A glutamate on a helix of the target, a DUF3887 domain-containing protein, meets both a serine and a lysine of the nanobody that serves as the binder here. Around it lies a largely acidic site of helices and loops, with a methionine and a lysine contributed by a strand. All structures and binding outcomes described here come from computation, not measurement.

Target sequence: MKKLRLLLMITLGCVMLGGCSSNKLSDDFNEEELKTTTKEVIQRLCNEEYDKIKEMSGKELIDAGVTEKIKEVWEPMAKDLGKFHSFDKEAVVGNGDQATVVIISKFENGNVKFTISYNKDMKLTGFYIK

Starting nanobody: QLQLVESGGGLVQAGGSMRLSCAASRNVDIKSAGWHRQAPGKQRELVAKIFEDTTKYADSVKGRFTISRDNTKNTVYLQMNSLKVEDTAVYYCAANLRTPHNTYWGQGTQVTVSS

In silico complex, binder last:
Amino acid sequence: MKKLRLLLMITLGCVMLGGCSSNKLSDDFNEEELKTTTKEVIQRLCNEEYDKIKEMSGKELIDAGVTEKIKEVWEPMAKDLGKFHSFDKEAVVGNGDQATVVIISKFENGNVKFTISYNKDMKLTGFYIK
Amino acid sequence: QLQLVESGGGLVQAGGSMRLSCAASRNVDIKSAGWHRQAPGKQRELVAKIFEDTTKYADSVKGRFTISRDNTKNTVYLQMNSLKVEDTAVYYCAANLRTPHNTYWGQGTQVTVSS
């Protein structure tokens, strides 16, 4: 399975009281909204709706050309993976002012780990397929 | 363009109650909605957020404020009970639409809690 590393690194800052606050999800986010939105992104990817993913993406992700690269990486992977079956394990973590959602998705011929990050306006700021 | 119209603000005594309303100017598919507030000299902060059946509240308002929505009226509410002077702020409604995927803000309504 080809690995895709499309990570836009904006900040490495964290609030260093006790050393763990960098992973705390900001109160500005609703965890269920994050999970649901991420599943919508994955479904749009599986349906090859790249323009709709671009509409969901923040300026930084668009300016880096990540939305165009998603198609180049995904289509060969999708051919090998076969049909989408189900969403599996889901995790939400915070990173400063952003949120990161990790969802493992099961396909006919394998699993894919999607890692998608959001700003407080719920726009995509990071996209990683493994 | 979509406009969000807040109403219900004003002057209230500490310990009192107030209900804010936020109505969309046209029929839209609201994915999630929330209330933020900004006190003089402070940053805007989240007060409450609603997505489907889930809600999120700032620690400072938990147990006193309740967010709700009426999808038949495209309206979001904030019931504020046991109001404190520190709740004094301009309150802003925010809505995230499903299509287009954008956040829209109201112009704000003043809430003043007097002792």
């Amino acid at each position: 399975m080809k690995k895709l590393r499309l990570l836009l690194m904006i900040t490495l800052g964290c609030v260093m009281l006790g050393g763990c606050s960098s992973n705390k999800l900001s109160d500005d986010f609703n965890e269920e909204e994050l999970k649901t939105t991420t599943k919508e992104v994955i479904q749009r990817l599986c349906n090859e709706e790249y323009d709709k993913i671009k509409e969901m993406s923040g300026k930084e992700l668009i300016d880096a050309g990540v939305t165009e690269k998603i198609k180049e990486v995904w289509e060969p992977m999708a051919k090998d993976l076969g049909k989408f079956h189900s969403f599996d394990k889901e995790a939400v973590v915070g990173n400063g002012d952003q949120a990161t959602v990790v969802i493992i998705s099961k396909f006919e011929n394998g699993n894919v780990k999607f890692t998608i990050s959001y700003n407080k306006d719920m726009k995509l700021t990071g996209f990683y397929i493994k | 363009q979509l406009q969000l119209v807040e109403s219900g603000g004003g002057l209230v005594q500490a310990g009192g109650s107030m209900r804010l309303s936020c109505a969309a100017s046209r029929n839209v598919d609201i994915k999630s909605a929330g209330w933020h507030r900004q006190a003089p000299g402070k940053q805007r902060e989240l007060v409450a957020k609603i997505f489907e059946d889930t809600t999120k509240y700032a620690d400072s308002v938990k147990g006193r404020f309740t967010i709700s929505r009426d999808n038949t009226k495209n309206t979001v509410y904030l019931q504020m009970n046991s109001l404190k002077v520190e709740d004094t702020a301009v309150y802003y409604c925010a809505a995230n639409l499903r299509t287009p995927h954008n956040t829209y803000w109201g112009q704000g309504t003043q809430v003043t809690v007097s002792s």

Residues are numbered sequentially along each chain, not by an antibody scheme. The glutamate is target E33, which takes a hydrogen bond from binder S32 in CDR1 and forms a salt bridge with binder K49 in CDR2. CDR3 reaches target E40, M56, M122 and K123. Each round makes a replacement in the reference, meaning the best design so far, and is judged against it.

Round 1 makes T55P in CDR2, which is predicted to destabilize the complex. Binder T55 only grazes target N30, so little direct contact is at stake, yet the proline variant cannot be placed reliably on the target. Proline restricts the backbone and lacks an amide hydrogen, so it may disturb the flanking binder residues T54 and K56, which hydrogen bond to the target.

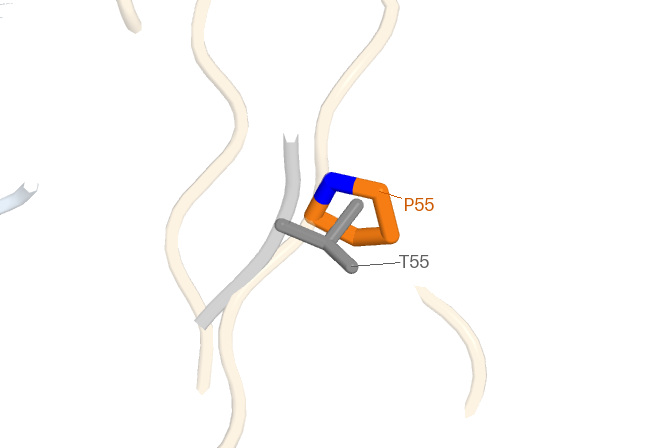
T55P is shown with the old side chain in gray and the new in orange; target residues, blue in close-ups, are too distant to appear here. Dashes in these pictures mark polar contacts in a single prediction; the text goes by what most predictions agree on, which may be fewer bonds.

In round 2, H101V in CDR3 is also predicted to destabilize the complex. The histidine rests against target M56 and M122, hydrogen bonds to the M122 backbone, and uses its own backbone to bond with target K123. No dependable binding geometry emerges for valine, whose short, branched side chain probably cannot reach across this surface and offers no hydrogen bond.

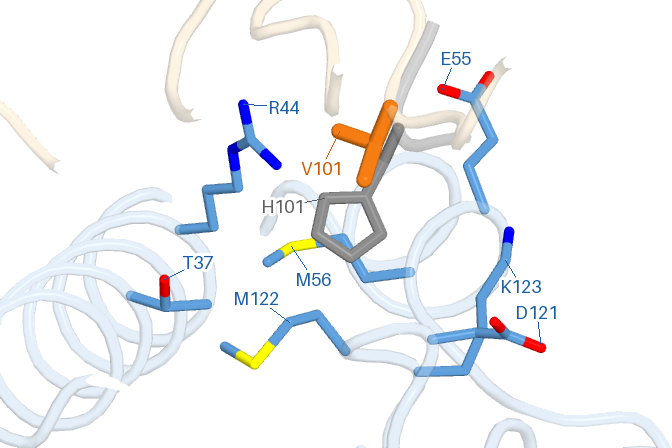
H101V, laid onto the earlier design's pose, near target M56, M122 and K123.

Round 3 tries H101F, and predicted stability stays about the same. Phenylalanine lies against target E55, M56, M122 and K123 and keeps the backbone bond to K123, but gives up histidine's bond to the M122 backbone. Broader packing plausibly offsets that loss. The reference keeps its histidine.

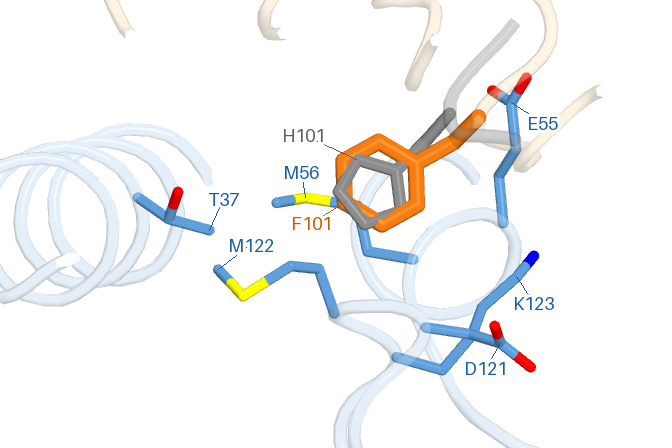
H101F beside target E55, M56, M122 and K123.

S32F, the replacement in round 4, is predicted to destabilize the complex. The small CDR1 serine hydrogen bonds to target E33, whereas the phenylalanine variant has no trustworthy placement. A bulky nonpolar ring likely crowds the carboxylate while depriving it of a polar partner.

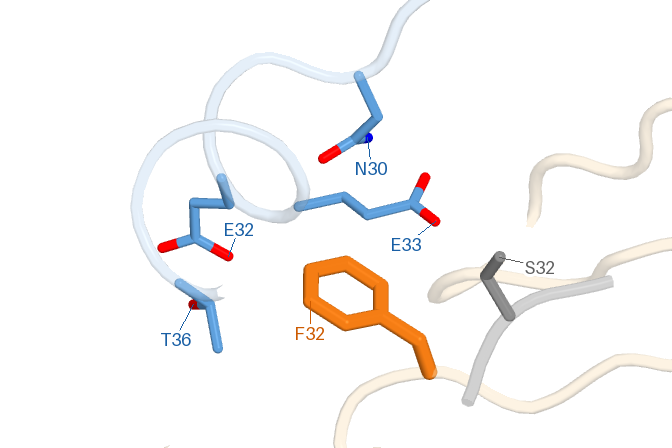
S32F with target N30, E32, E33 and T36.

Round 5 brings T103L in CDR3, which is predicted to stabilize the complex. Threonine scarcely reaches target D121, while leucine packs against it. Even a charged residue offers carbon atoms and backbone to lean on, and the longer side chain seems to use that surface. The variant with L103 becomes the reference.

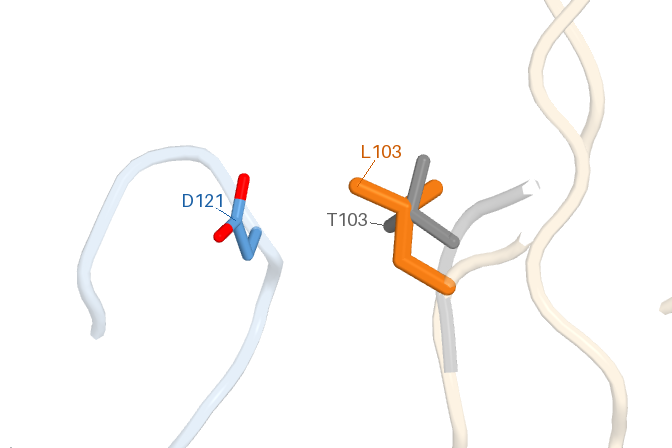
T103L next to target D121.

With T99A in round 6, the predicted stability of the complex is essentially unchanged. Neither threonine nor alanine at this CDR3 position makes a lasting contact with the target, which may be why trimming the side chain matters so little. The replacement is not carried forward.

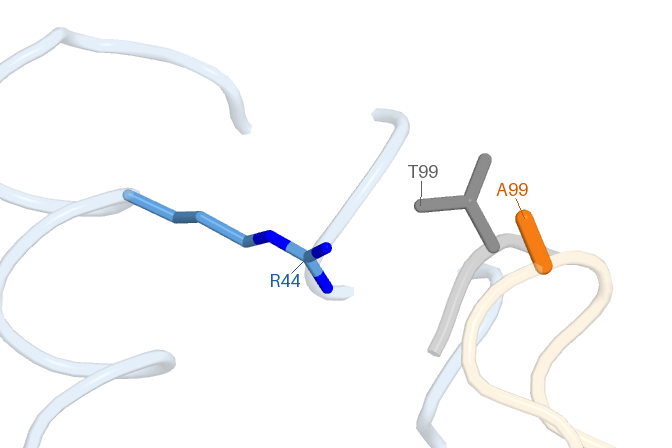
T99A and target R44.

Round 7 applies T55P again, now alongside L103, and it is predicted to destabilize the complex severely. As before, threonine only brushes target N30, and the proline variant finds no convincing position. The contacts do not explain so large a penalty, though a distorted CDR2 backbone could.

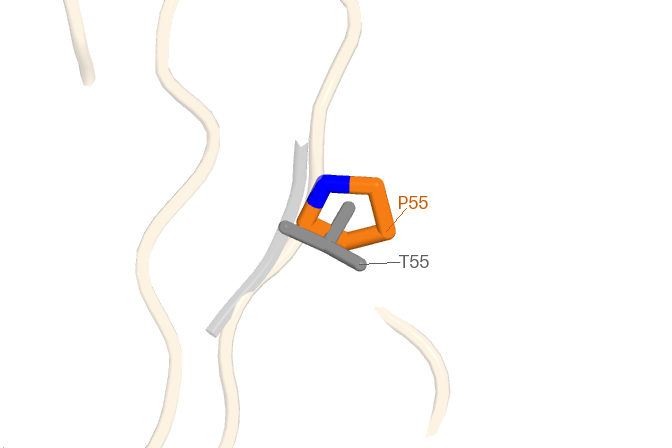
T55P laid onto the earlier design's pose, with no target residue near enough to draw.

For S32Y in round 8, the prediction is a strongly destabilized complex. The serine that bonds to target E33 is gone, and the variant's placement is uncertain. Tyrosine has a hydroxyl too, but carries it at the far end of a large ring, presumably well beyond the spot that serine's occupies. Sharing a functional group does not make residues interchangeable.

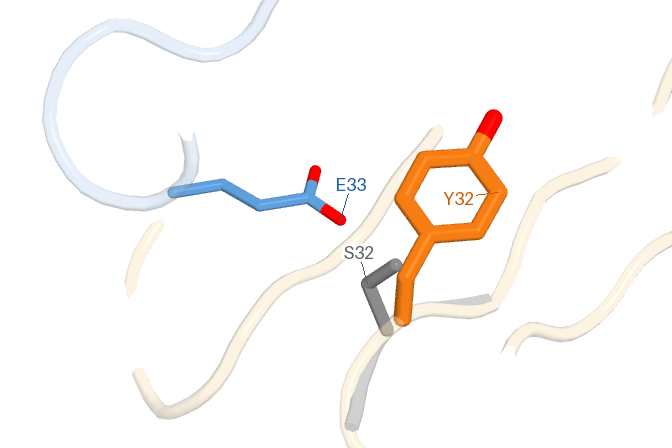
S32Y, superimposed on the earlier design's pose, beside target E33.

Round 9 tests N102F in CDR3, which is predicted to destabilize the complex greatly. Asparagine hydrogen bonds to target K123, and with phenylalanine no reliable arrangement is found. An amide oxygen is a natural partner for lysine, so the lost bond, the added bulk or both may be responsible.

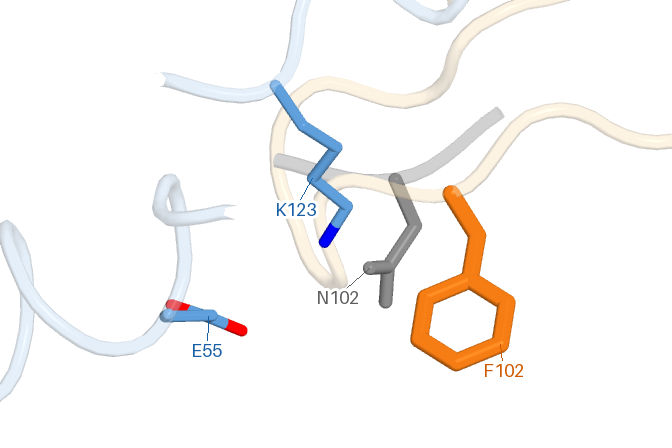
N102F near target E55 and K123.

N96R, also in CDR3, is predicted to destabilize the complex in round 10. Asparagine sits at the fringe of target E33, D121 and M122. Arginine bonds to the D121 backbone and packs against M122, but brings its positive charge close to target K123. Meanwhile binder N102 loses its bond to K123, and binder L103 its packing against D121. Repulsion and displaced neighbours appear to outweigh the new contacts: even on an acidic site, local charge matters.

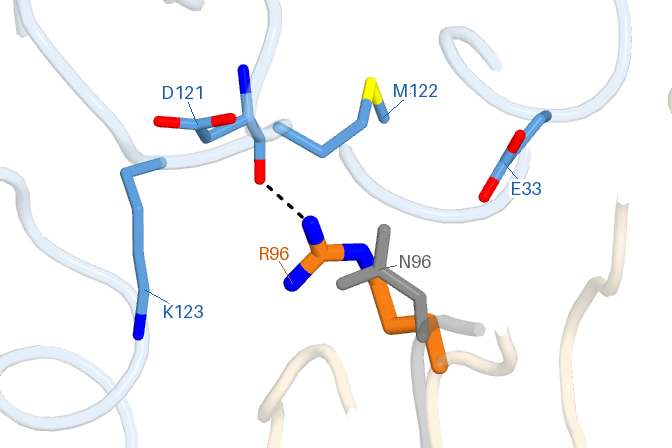
N96R among target E33, D121, M122 and K123.

Round 11 makes H101W, which is predicted to stabilize the complex greatly. In the reference, histidine lies against target M56, M122 and K123. Tryptophan lies against target T37 and M56 and preserves the hydrogen bonds to the M122 backbone and to K123. It combines a broad aromatic face with a ring NH, which may explain the order at this position: valine has neither ring nor donor, phenylalanine lacks the donor, and histidine has the donor on a small ring.

Other contacts shift too and may contribute. Binder K31 leaves target T37 and E40 for a salt bridge with E33, while binder K56 and N96 gain bonds to the backbones of target D27 and D121, respectively. Binder D59 no longer sits close to the like charge of D27. The reference now carries H101W+T103L.

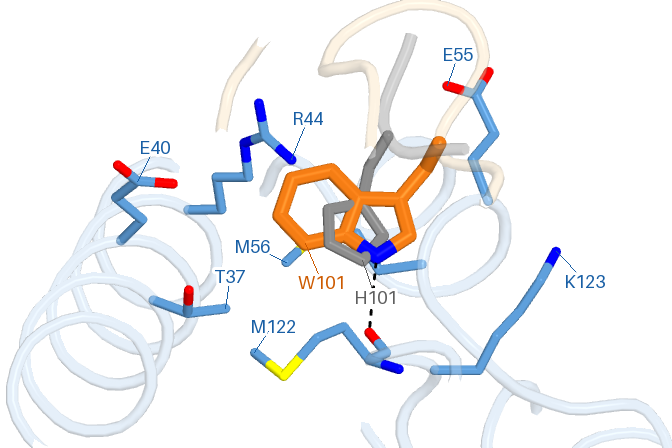
H101W surrounded by target T37, M56, M122 and K123.

In round 12, F51K in CDR2 is predicted to destabilize the complex sharply. Phenylalanine covers target E32, E33 and T36 along a helix, and the lysine variant cannot be positioned with confidence. A positive charge might look attractive beside glutamates, but this patch seems to suit a flat ring lying across their carbon stems.

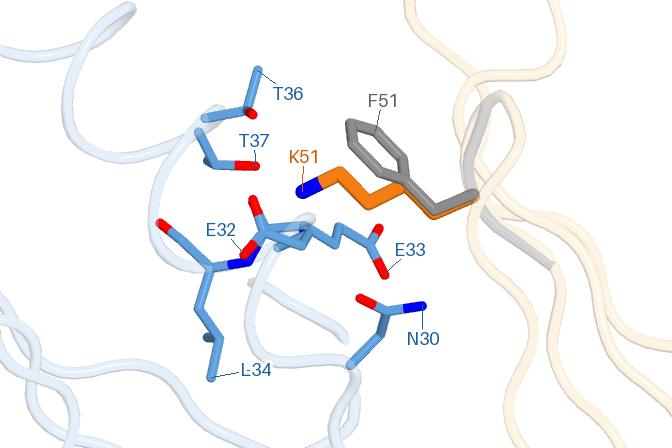
F51K, laid onto the earlier design's pose, facing target E32, E33 and T36.

Round 13 repeats S32F on the current reference, and a large destabilization is predicted. Serine still bonds to target E33, and the ring again leaves the binding geometry unresolved. The CDR3 replacements apparently do nothing to make room for it.

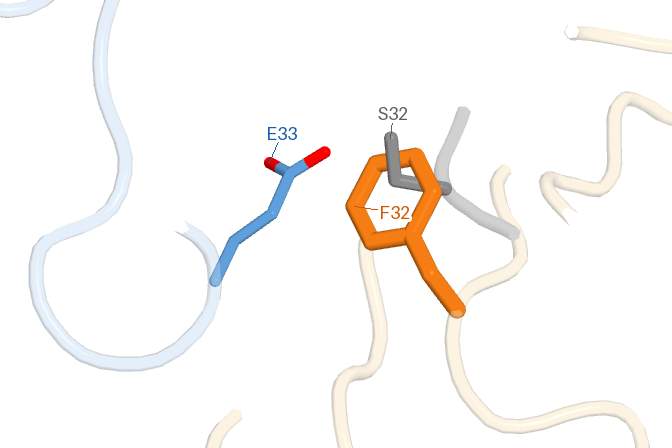
S32F beside target E33.

F51N, in round 14, is predicted to destabilize the complex heavily. Without the ring against target E32, E33 and T36, no credible placement emerges. Since a neutral polar residue fares poorly just as lysine does, lost nonpolar packing is a likelier common cause than charge.

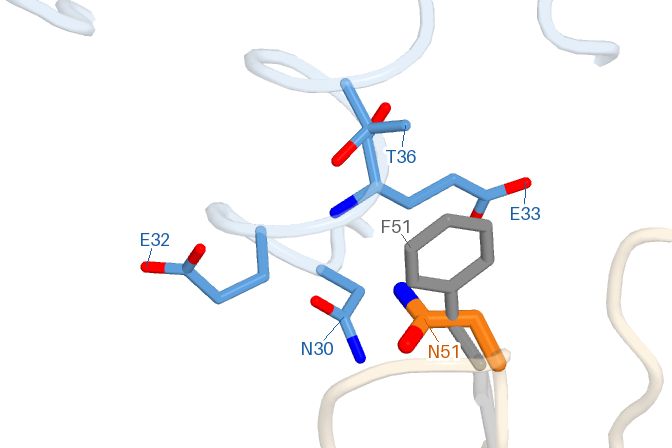
F51N, superimposed on the earlier design's pose, with target N30, E32, E33 and T36.

Round 15 makes K31Y in CDR1, which is predicted to stabilize the complex. Lysine's salt bridge with target E33 gives way to a tyrosine that packs against E33 and hydrogen bonds to target T37. Binder K49 still pairs with E33, which may make the trade affordable. The gain comes despite binder R98 now lying near the like charge of target R44, and Y31 is kept.

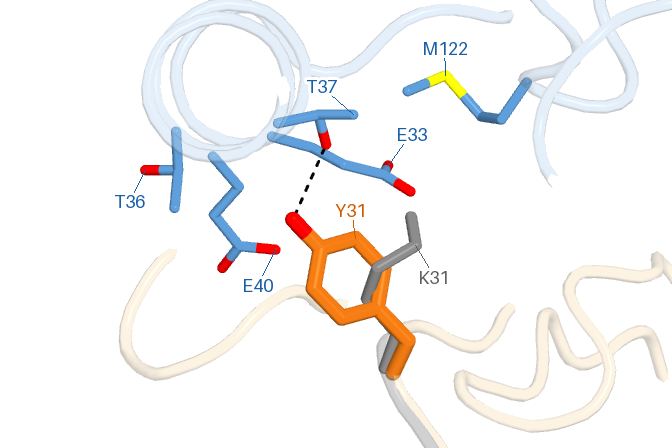
K31Y with target E33, T36, T37 and E40.

The best design of the series is K31Y+H101W+T103L, predicted to form a far more stable complex than the starting nanobody, with a confidently modelled interface.

Final sequence: QLQLVESGGGLVQAGGSMRLSCAASRNVDIYSAGWHRQAPGKQRELVAKIFEDTTKYADSVKGRFTISRDNTKNTVYLQMNSLKVEDTAVYYCAANLRTPWNLYWGQGTQVTVSS

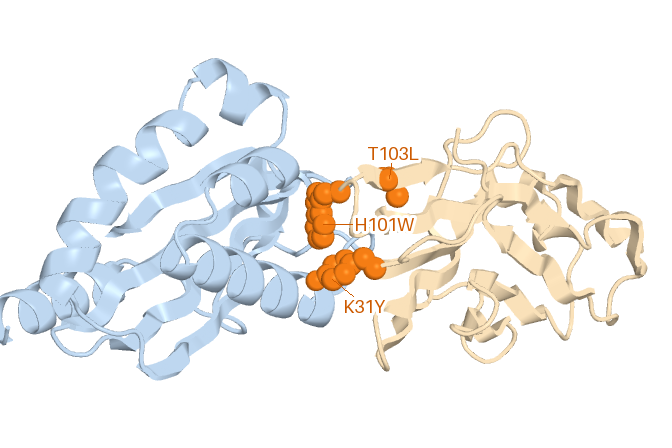
The whole final complex, with the target in pale blue, the binder in pale orange and the side chains that differ from the start as orange spheres.

The predictions favor a binder that lays aromatic rings on this polar site while keeping its hydrogen bonds. Along the target helix from E32 to T37, that means tyrosine at binder position 31, phenylalanine at 51 and a small hydrogen-bonding serine at 32. Around target M56 and D121 to K123, it means a large ring with a donor at binder position 101, a compact polar residue at 96 and 102, and leucine at 103. Binder K49, T54, K56 and R98 supply further polar contacts in the model, though no replacement tests them.

The predictions disfavor bulky rings at binder positions 32 and 102, polar side chains at 51, a short branched one at 101, proline at 55, and a long positive side chain at 96, close to target K123.